Engineer: What surface does the binder cover on this target, an isochorismatase-like domain-containing protein from Alphaproteobacteria? The binder is a nanobody, and both chains are numbered sequentially, with no antibody scheme.

The target sequence is: MSSRDLFGVTEADPPVLVCADLQCEYLAEGRKHLIADGDVIMARCRQLIALWRDNLWPVIHLKRIAQAAWFNPASNLTNWLDDFKPRPGELAFEHPLPSAYSSARFAEYMSNMRSMRCVLLGFSLDETVLSTVVDGFHRSHRYQVIADAVACRQACVGDVASYKLVVTKVISNFAGVLDSAELIGASGRLAV

The starting nanobody is: QVQLQESGGGLVQAGGSLRLSCAASGRTDSIYIMGWFRQAPGKEREFVAAVLLSFDYTYYADSVKGRFTISRDNAKNTVFLQMNSLKPEDTAVYYCAGSRRFANLAARRLYDYWGKGTQVTVSS

Predicted structure:
Amino acid sequence: MSSRDLFGVTEADPPVLVCADLQCEYLAEGRKHLIADGDVIMARCRQLIALWRDNLWPVIHLKRIAQAAWFNPASNLTNWLDDFKPRPGELAFEHPLPSAYSSARFAEYMSNMRSMRCVLLGFSLDETVLSTVVDGFHRSHRYQVIADAVACRQACVGDVASYKLVVTKVISNFAGVLDSAELIGASGRLAV
Amino acid sequence: QVQLQESGGGLVQAGGSLRLSCAASGRTDSIYIMGWFRQAPGKEREFVAAVLLSFDYTYYADSVKGRFTISRDNAKNTVFLQMNSLKPEDTAVYYCAGSRRFANLAARRLYDYWGKGTQVTVSS
């Protein structure tokens, strides 16, 4: 699916931005979920979120919350990162397992879309993003993952850049993969 | 064309309850979101509550959360606002609103259709 198809004029539903797990845990030094290249990836996420908000398109938020050693609601590390708090009226879904579809409410939201035009960014590429796009593929929910707006965990096999390339290749079997530049350029020509 | 008609406003003592109704008519099959806004004298219209019609996802302003409940009938042509534990600060004209866009539940600029409003007055 090309970026042009994603931003088609006057379709039933506008494109939806799904923000995966933009939470403090992923920036906490010394912890296993710490992402690589966080500052650069967050800057891109801010840009894409601003694009969606400026166009009055849906921005929805995924939050990992579990009764577990990680993502426990008793921990302040489950909090949204300051720049990524949902605005009033933006949809948010809590999910206990890596797949966003472990949220029954998210699964219901996705099942009720008239047309599937979903863009996915956030953390981590090798867990929540991977699990969600694979699960979505089997549900006929096809995502566009924004390669420069997703981050792998820093603790990985080999160097992070090579690891991210491999994980991105695997993801391309289940989802489209775009750079933000393609997305931003295409969106600037939409008429309503 | 969609027309929205509010009813159920009135005068009530603090601590009391009111139930507002909004009947939608016309080409209602294109509405994704229905919600309630309110406007007190000299203030801007503010968001109160809304529901995404496809699967009943609700959202409430912090000032009414826990006291107000938005709901709808099975026909999906009428939306209700149950207002409990009313306070003098809830005094306002309440407007029903509808949106053809599937985006944000609280953003006033996304709402295309508006009712004429119904007055709610909460006395101490």

Analyst: It covers a helix bearing Arg105, Glu108, Tyr109 and Asn112, a strand running from Leu91 to Phe93, and loops around Leu56, Gly89 and Arg114. CDR2 lies along the helix and strand, while CDR3 mainly meets the loops. All structures and binding outcomes here are computed, not measured.

Engineer: Is the Phe102→Asp/Arg109→Gln variant a stronger or weaker binder than the starting design?

Analyst: Stronger, by prediction, so it becomes the running best. In CDR3, Phe102 rests against target Tyr109, whereas Asp102 only grazes target Pro58 and Arg114. Gln109 keeps the arginine's contact with target Leu56. The backbone of binder Arg100 gains a hydrogen bond to target Arg114, and binder Ala103 leaves target Trp57. Less positive charge near Arg114 may help, but neither replacement can take sole credit.

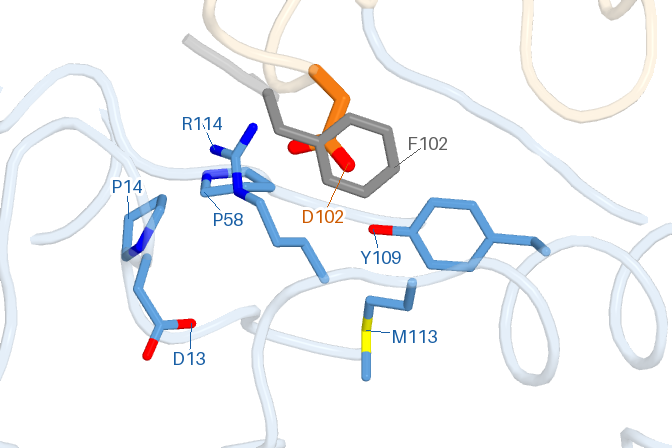
Phe102→Asp near target Pro58, Tyr109 and Arg114, with the old side chain gray, the new one orange and target residues blue. Throughout, dashed lines are the polar contacts of just the one model drawn; the text counts only contacts that most of the models share.

Engineer: Does Ser54→Ala/Ala106→Ser improve affinity for the target?

Analyst: No, predicted affinity drops sharply, and the model cannot place the binder with confidence. In the running best, Ser54 of CDR2 touches target Asn112, and Ala106 of CDR3 brushes target Pro88 and Gly89. Removing a hydroxyl beside an amide could hurt, as could adding one beside proline; the pair leaves this open.

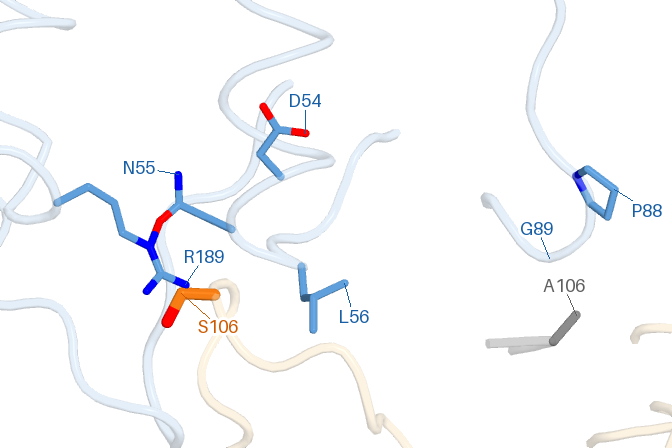
Ala106→Ser, laid onto the earlier pose, near target Leu56, Pro88 and Gly89.

Engineer: Explain whether Tyr57→His/Tyr59→Asn gains or loses affinity.

Analyst: It is predicted to lose a great deal, with no reliable pose. Binder Tyr57 covers target Leu91 and Phe93 and hydrogen-bonds to the Ala92 backbone. Binder Tyr59 lies against target Pro88 and Gly89, bonding to the latter's backbone. Smaller, more polar residues may cover this stretch poorly, though either replacement could be responsible.

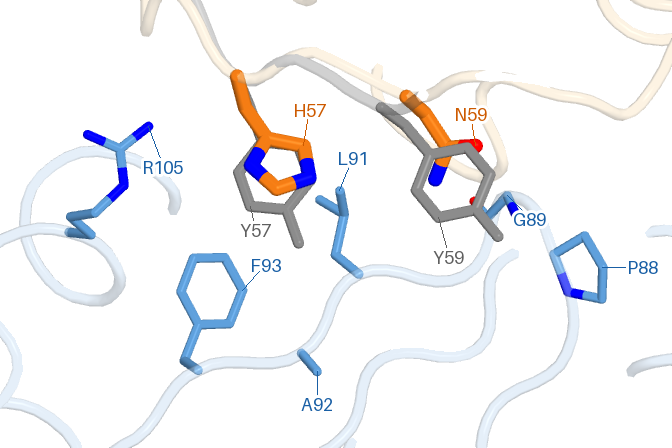
Tyr57→His/Tyr59→Asn beside target Pro88, Gly89, Leu91, Ala92 and Phe93.

Engineer: Does the Phe55→Tyr/Tyr57→Phe variant hold on more tightly?

Analyst: Seemingly not; its predicted grip loosens greatly, and no dependable pose emerges. Binder Phe55 nestles among target Phe93, Arg105, Glu108 and Tyr109, where an added hydroxyl might not fit. Meanwhile Phe57 lacks the hydroxyl with which tyrosine can bond to target Ala92. The pair cannot separate these effects.

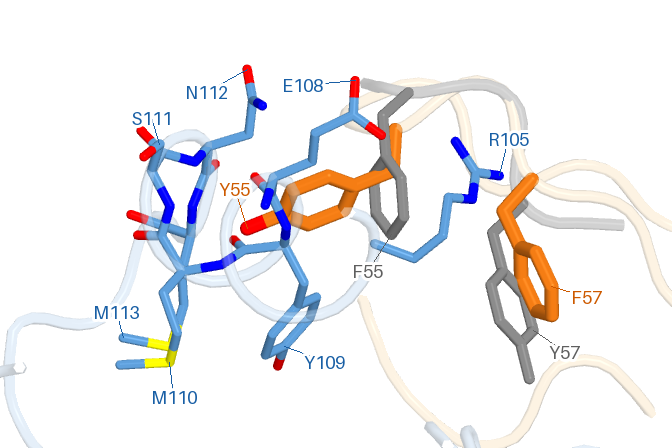
Phe55→Tyr/Tyr57→Phe, laid onto the earlier pose, with target Arg105, Glu108, Tyr109 and Asn112.

Engineer: Is Leu52→Asp stronger or weaker than the running best?

Analyst: Much weaker in the prediction, and its placement is uncertain. Leu52 of CDR2 presses against target Tyr109, with target Leu91 nearby. Aspartate probably pays heavily for shedding water in such nonpolar surroundings.

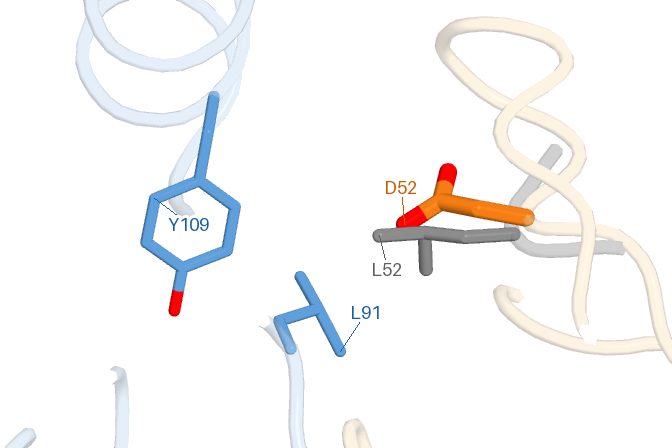
Leu52→Asp, laid onto the earlier pose, near target Leu91 and Tyr109.

Engineer: Can you tell me whether Ala103→Gly improves affinity?

Analyst: Yes, predicted affinity improves, and this is the new running best. Ala103 leans on target Pro58, while glycine only skims Leu56, Trp57, Pro58 and Gly89. Binder Asp102 now meets Pro58, binder Phe55 trades target Phe93 for Asn112, and binder Tyr57 reaches target Arg105. Binder Tyr59 and Leu110 lose target Pro88 and Leu56, respectively. Dropping the methyl may let CDR3 settle more comfortably.

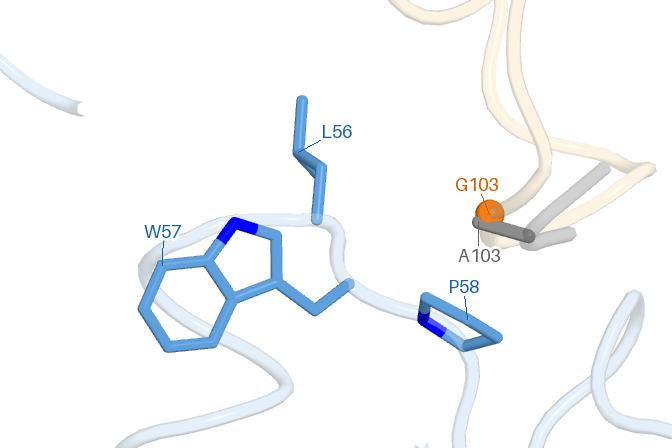
Ala103→Gly beside target Leu56, Trp57 and Pro58.

Engineer: Does Arg101→Asp/Asn104→Lys gain or lose affinity?

Analyst: It loses heavily in the model, which finds no convincing pose. Binder Arg101 touches target Glu11, so aspartate could bring like charges together. Binder Asn104 hydrogen-bonds to the backbone of target Pro88 and sits against Gly89, a fit that the longer lysine may not reproduce. Either could explain the loss.

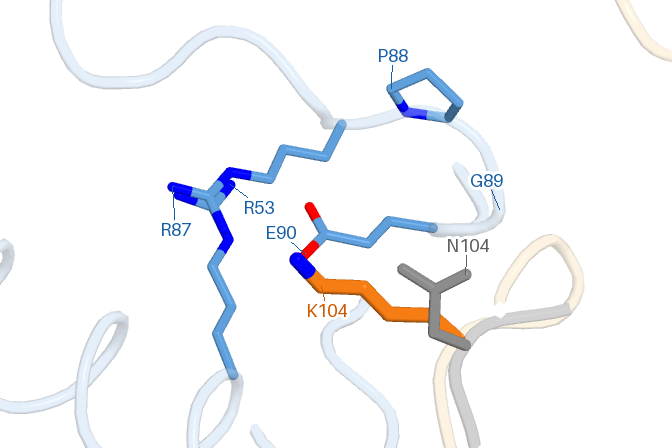
Asn104→Lys, laid onto the earlier pose, near target Arg87, Pro88, Gly89 and Glu90.

Engineer: Does Tyr59→Asn alone hold the target more tightly?

Analyst: Seemingly not; its predicted grip stays similar, so Tyr59 stays. Asparagine preserves the contact and backbone hydrogen bond with target Gly89 and adds a bond to the Glu90 backbone, while binder Asn104 loses its bond to target Pro88. The ring appears dispensable. That casts suspicion on His57 in the earlier pair, although the background has since changed.

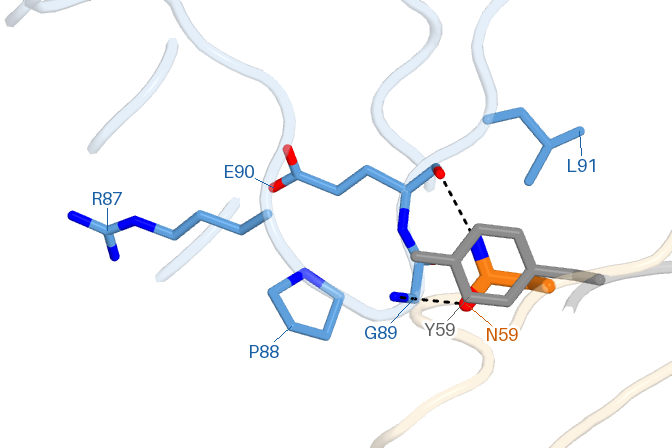
Tyr59→Asn beside target Pro88, Gly89, Glu90 and Leu91.

Engineer: Is Tyr57→Phe by itself stronger or weaker?

Analyst: Neither; it is predicted to be about on par, and the running best stands. Both rings cover target Leu91, Phe93 and Arg105, and the tyrosine's bond to Ala92 is already absent in this background. The ring seems to matter more than the hydroxyl, which makes Tyr55 the likelier culprit in the Phe55→Tyr/Tyr57→Phe pair.

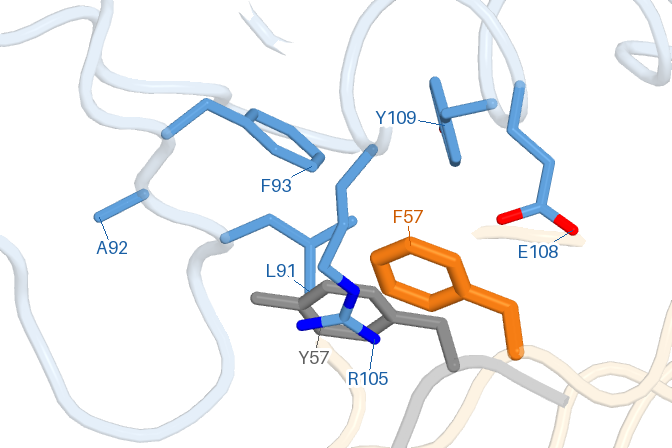
Tyr57→Phe beside target Leu91, Phe93 and Arg105.

Engineer: Does Phe55→Pro improve affinity?

Analyst: No, computed affinity falls steeply. Phe55 lies along target Arg105, Glu108, Tyr109 and Asn112, whereas proline makes no lasting contact. Binder Ser54 gains a hydrogen bond to target Glu108, apparently too little to compensate. Proline removes the broad aromatic face and may also distort CDR2.

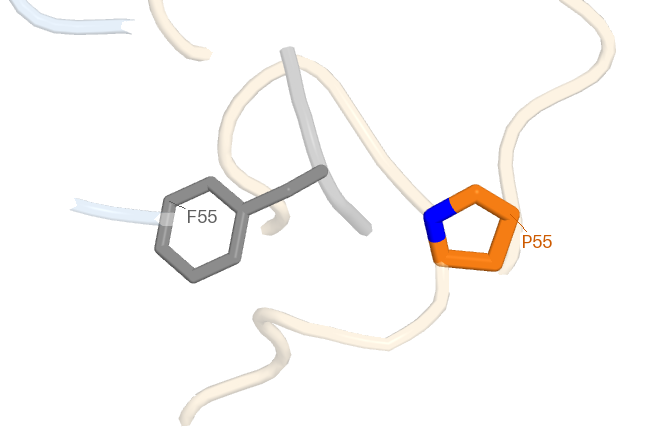
Phe55→Pro, with the old binder laid onto the new pose and no target residue close enough to draw.

Engineer: Explain whether Ile31→Leu/Asp112→Ala gains or loses affinity.

Analyst: It gains predicted affinity and becomes the running best. Neither binder position, 31 in CDR1 or 112 in CDR3, touches the target consistently before or after, so contacts do not explain the gain. An effect on loop shape is conceivable, from either replacement.

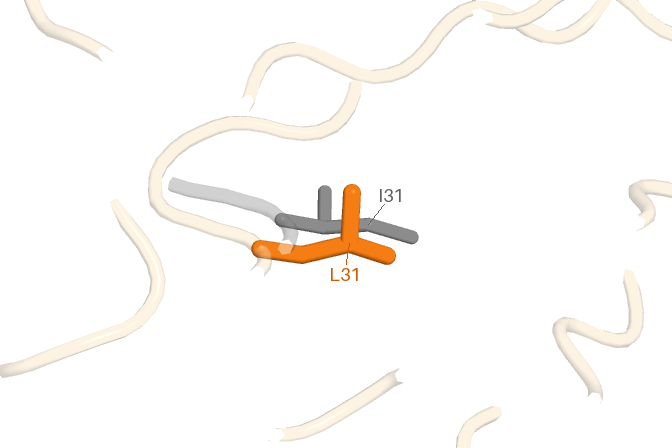
Ile31→Leu, with no target residue close enough to draw.

Engineer: Does Tyr57→Phe/Asp102→Gly hold on more tightly?

Analyst: Seemingly not; its modelled grip loosens greatly. Phe57 retains target Leu91, Phe93 and Arg105. In the running best, Asp102 touches target Pro58 and hydrogen-bonds to target Tyr109, but glycine merely grazes Pro14 and Pro58. Since Tyr57→Phe is neutral in the previous background, Gly102 is the likelier cause: it gives up that bond and, next to Gly103, may leave the loop too flexible.

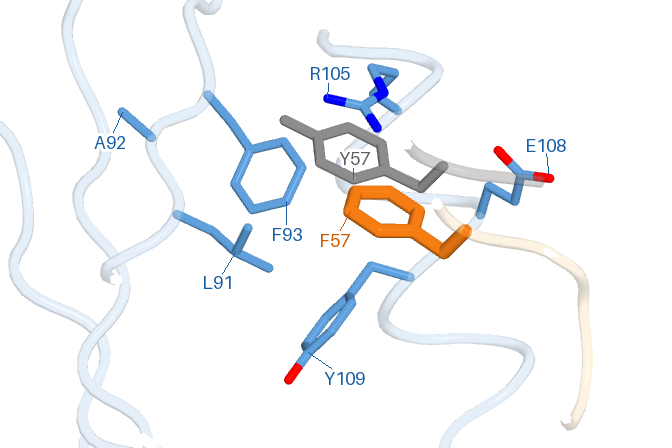
Tyr57→Phe beside target Leu91, Ala92, Phe93 and Arg105.

Engineer: Is Phe55→Ser/Gln109→Glu stronger or weaker than the running best?

Analyst: Far weaker by prediction, with no trustworthy pose. Serine offers little of the surface that Phe55 lays against target Glu108, Tyr109 and Asn112. Glutamate also puts a charge where binder Gln109 touches the nonpolar target Leu56. Both are plausible costs.

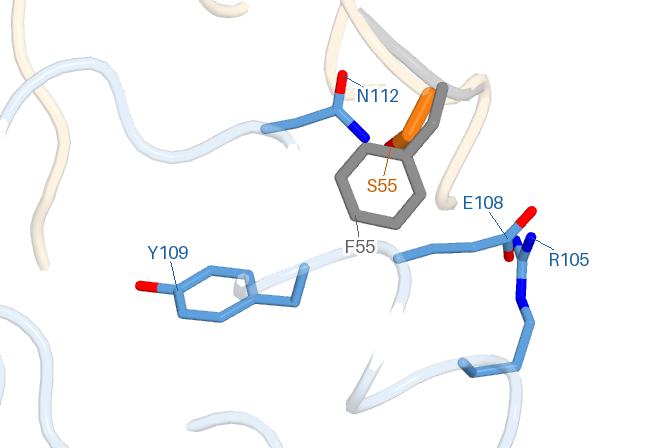
Phe55→Ser, laid onto the earlier pose, near target Arg105, Glu108, Tyr109 and Asn112.

Engineer: Can you tell me whether Phe55→His improves affinity?

Analyst: No, predicted affinity drops a long way. Histidine still reaches target Tyr109 and Asn112 but loses Glu108, and binder Ser54 swaps its packing against Asn112 for a hydrogen bond to that residue's backbone. A smaller, polar ring seems a poor substitute for phenylalanine's hydrophobic face.

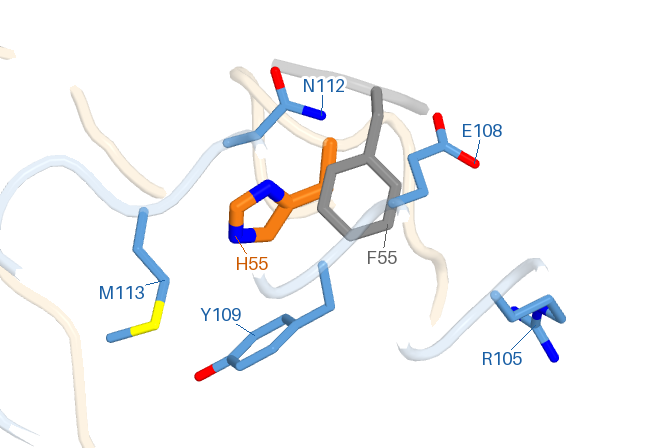
Phe55→His beside target Glu108, Tyr109 and Asn112.

Engineer: Does Asp102→Met gain or lose affinity?

Analyst: It loses predicted affinity. Methionine touches target Pro58 and Tyr109 but lacks aspartate's hydrogen bond to the tyrosine. Binder Leu105 also slips off target Gly89 and Leu91, and binder Ser54 off target Asn112. Together with the phenylalanine and glycine variants, this suggests that a short hydrogen-bond acceptor suits position 102.

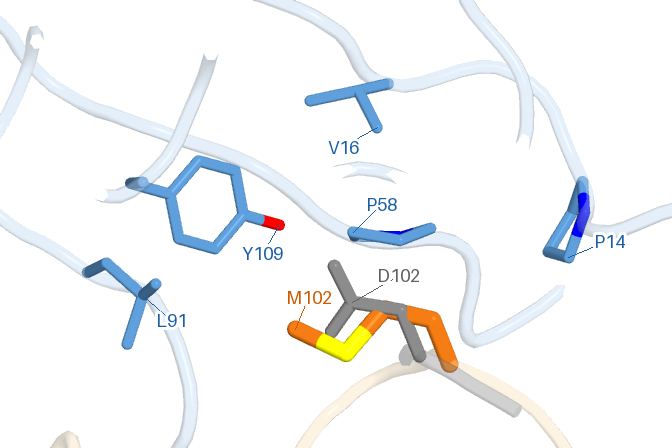
Asp102→Met near target Pro58, Leu91 and Tyr109.

Engineer: Does Ser30→Met/Phe55→Arg hold on more tightly?

Analyst: Seemingly not; the predicted grip is far looser, and the binder shifts. Ser30 of CDR1 brushes target Arg114, while methionine has no stable contact. Arg55 touches target Tyr109 and Met113, abandoning Glu108 and Asn112. Binder Tyr57 loses target Leu91, and binder Arg100 loses its bond to Arg114. The other results at 55 make arginine the natural suspect, but it is not isolated here.

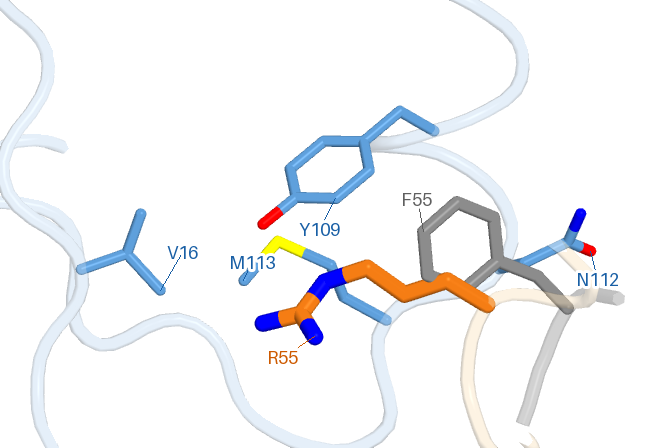
Phe55→Arg, with the old binder laid onto the new pose, near target Tyr109, Asn112 and Met113.

Engineer: Is Phe55→Val stronger or weaker?

Analyst: Weaker in the prediction, though less so than histidine or proline alone. Valine keeps target Glu108 and Asn112 but no longer reaches Tyr109. It may preserve some nonpolar packing without proline's backbone constraint, while being too short to replace the ring.

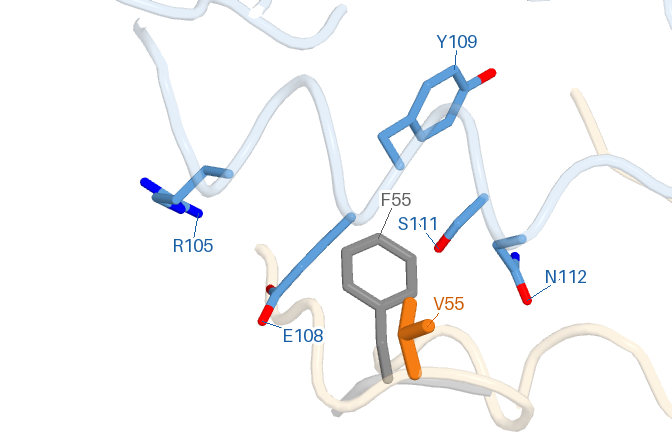
Phe55→Val beside target Glu108, Tyr109 and Asn112.

Engineer: Does Phe55→His/Tyr57→Gln improve affinity?

Analyst: No, predicted affinity drops. Here His55 retains target Glu108, Tyr109 and Asn112, while Gln57 keeps Leu91 and Phe93 but loses Arg105. The decline is milder than with His55 alone, perhaps because glutamine lets the histidine sit differently. Reaching the same helix residues as phenylalanine does not guarantee an equal fit.

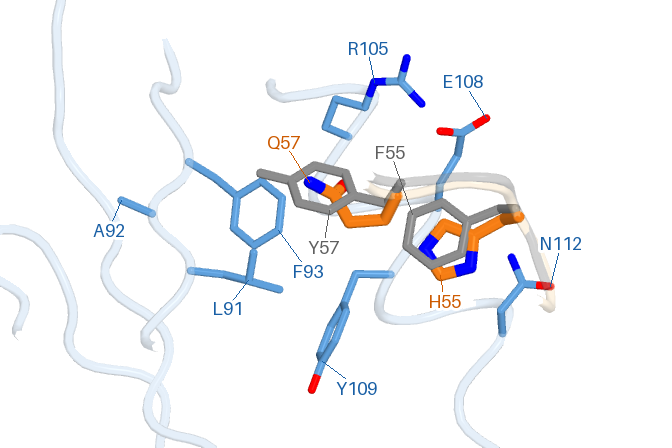
Phe55→His/Tyr57→Gln beside target Leu91, Phe93, Arg105, Glu108, Tyr109 and Asn112.

Engineer: Which design comes out best overall?

Analyst: The one carrying Ile31→Leu/Phe102→Asp/Ala103→Gly/Arg109→Gln/Asp112→Ala. It is predicted to bind far better than the start, with a confidently modelled interface.

Its sequence is: QVQLQESGGGLVQAGGSLRLSCAASGRTDSLYIMGWFRQAPGKEREFVAAVLLSFDYTYYADSVKGRFTISRDNAKNTVFLQMNSLKPEDTAVYYCAGSRRDGNLAARQLYAYWGKGTQVTVSS

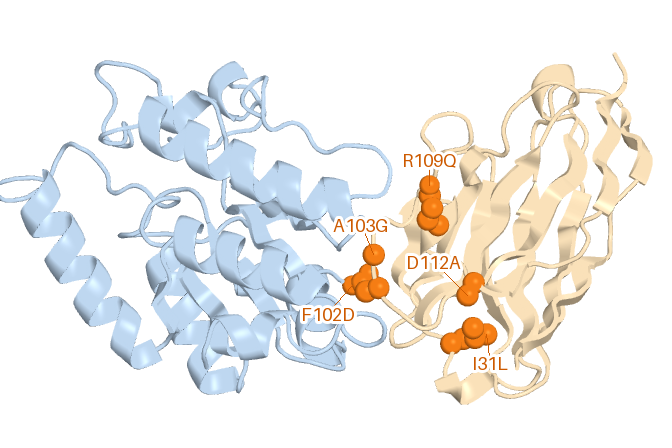
The whole final complex, with the target pale blue, the binder pale orange and side chains that differ from the start as orange spheres.

Engineer: What does this target want from a binder?

Analyst: The predictions favor a hydrophobic CDR2 face: Leu52 against target Tyr109, Phe55 along the helix at Glu108, Tyr109 and Asn112, and tyrosine or phenylalanine at 57 over target Leu91, Phe93 and Arg105. Binder position 59 can be tyrosine or asparagine, both bonding to the backbone of target Gly89.

In CDR3, they favor a short acceptor, Asp102, facing target Tyr109, followed by glycine at 103. Binder Asn104 and Leu105 hydrogen-bond to the target backbone at Pro88 and Gly89, binder Gln109 rests on target Leu56, and the backbone of binder Arg100 bonds to target Arg114. Binder Leu31 and Ala112 are favored as a pair, for reasons the contacts leave open.

The predictions disfavor aspartate at binder position 52, every alternative tried at 55, and methionine or probably glycine at 102. They also argue for keeping binder Ser54, Arg101, Asn104 and Ala106, although the evidence there comes only from paired replacements.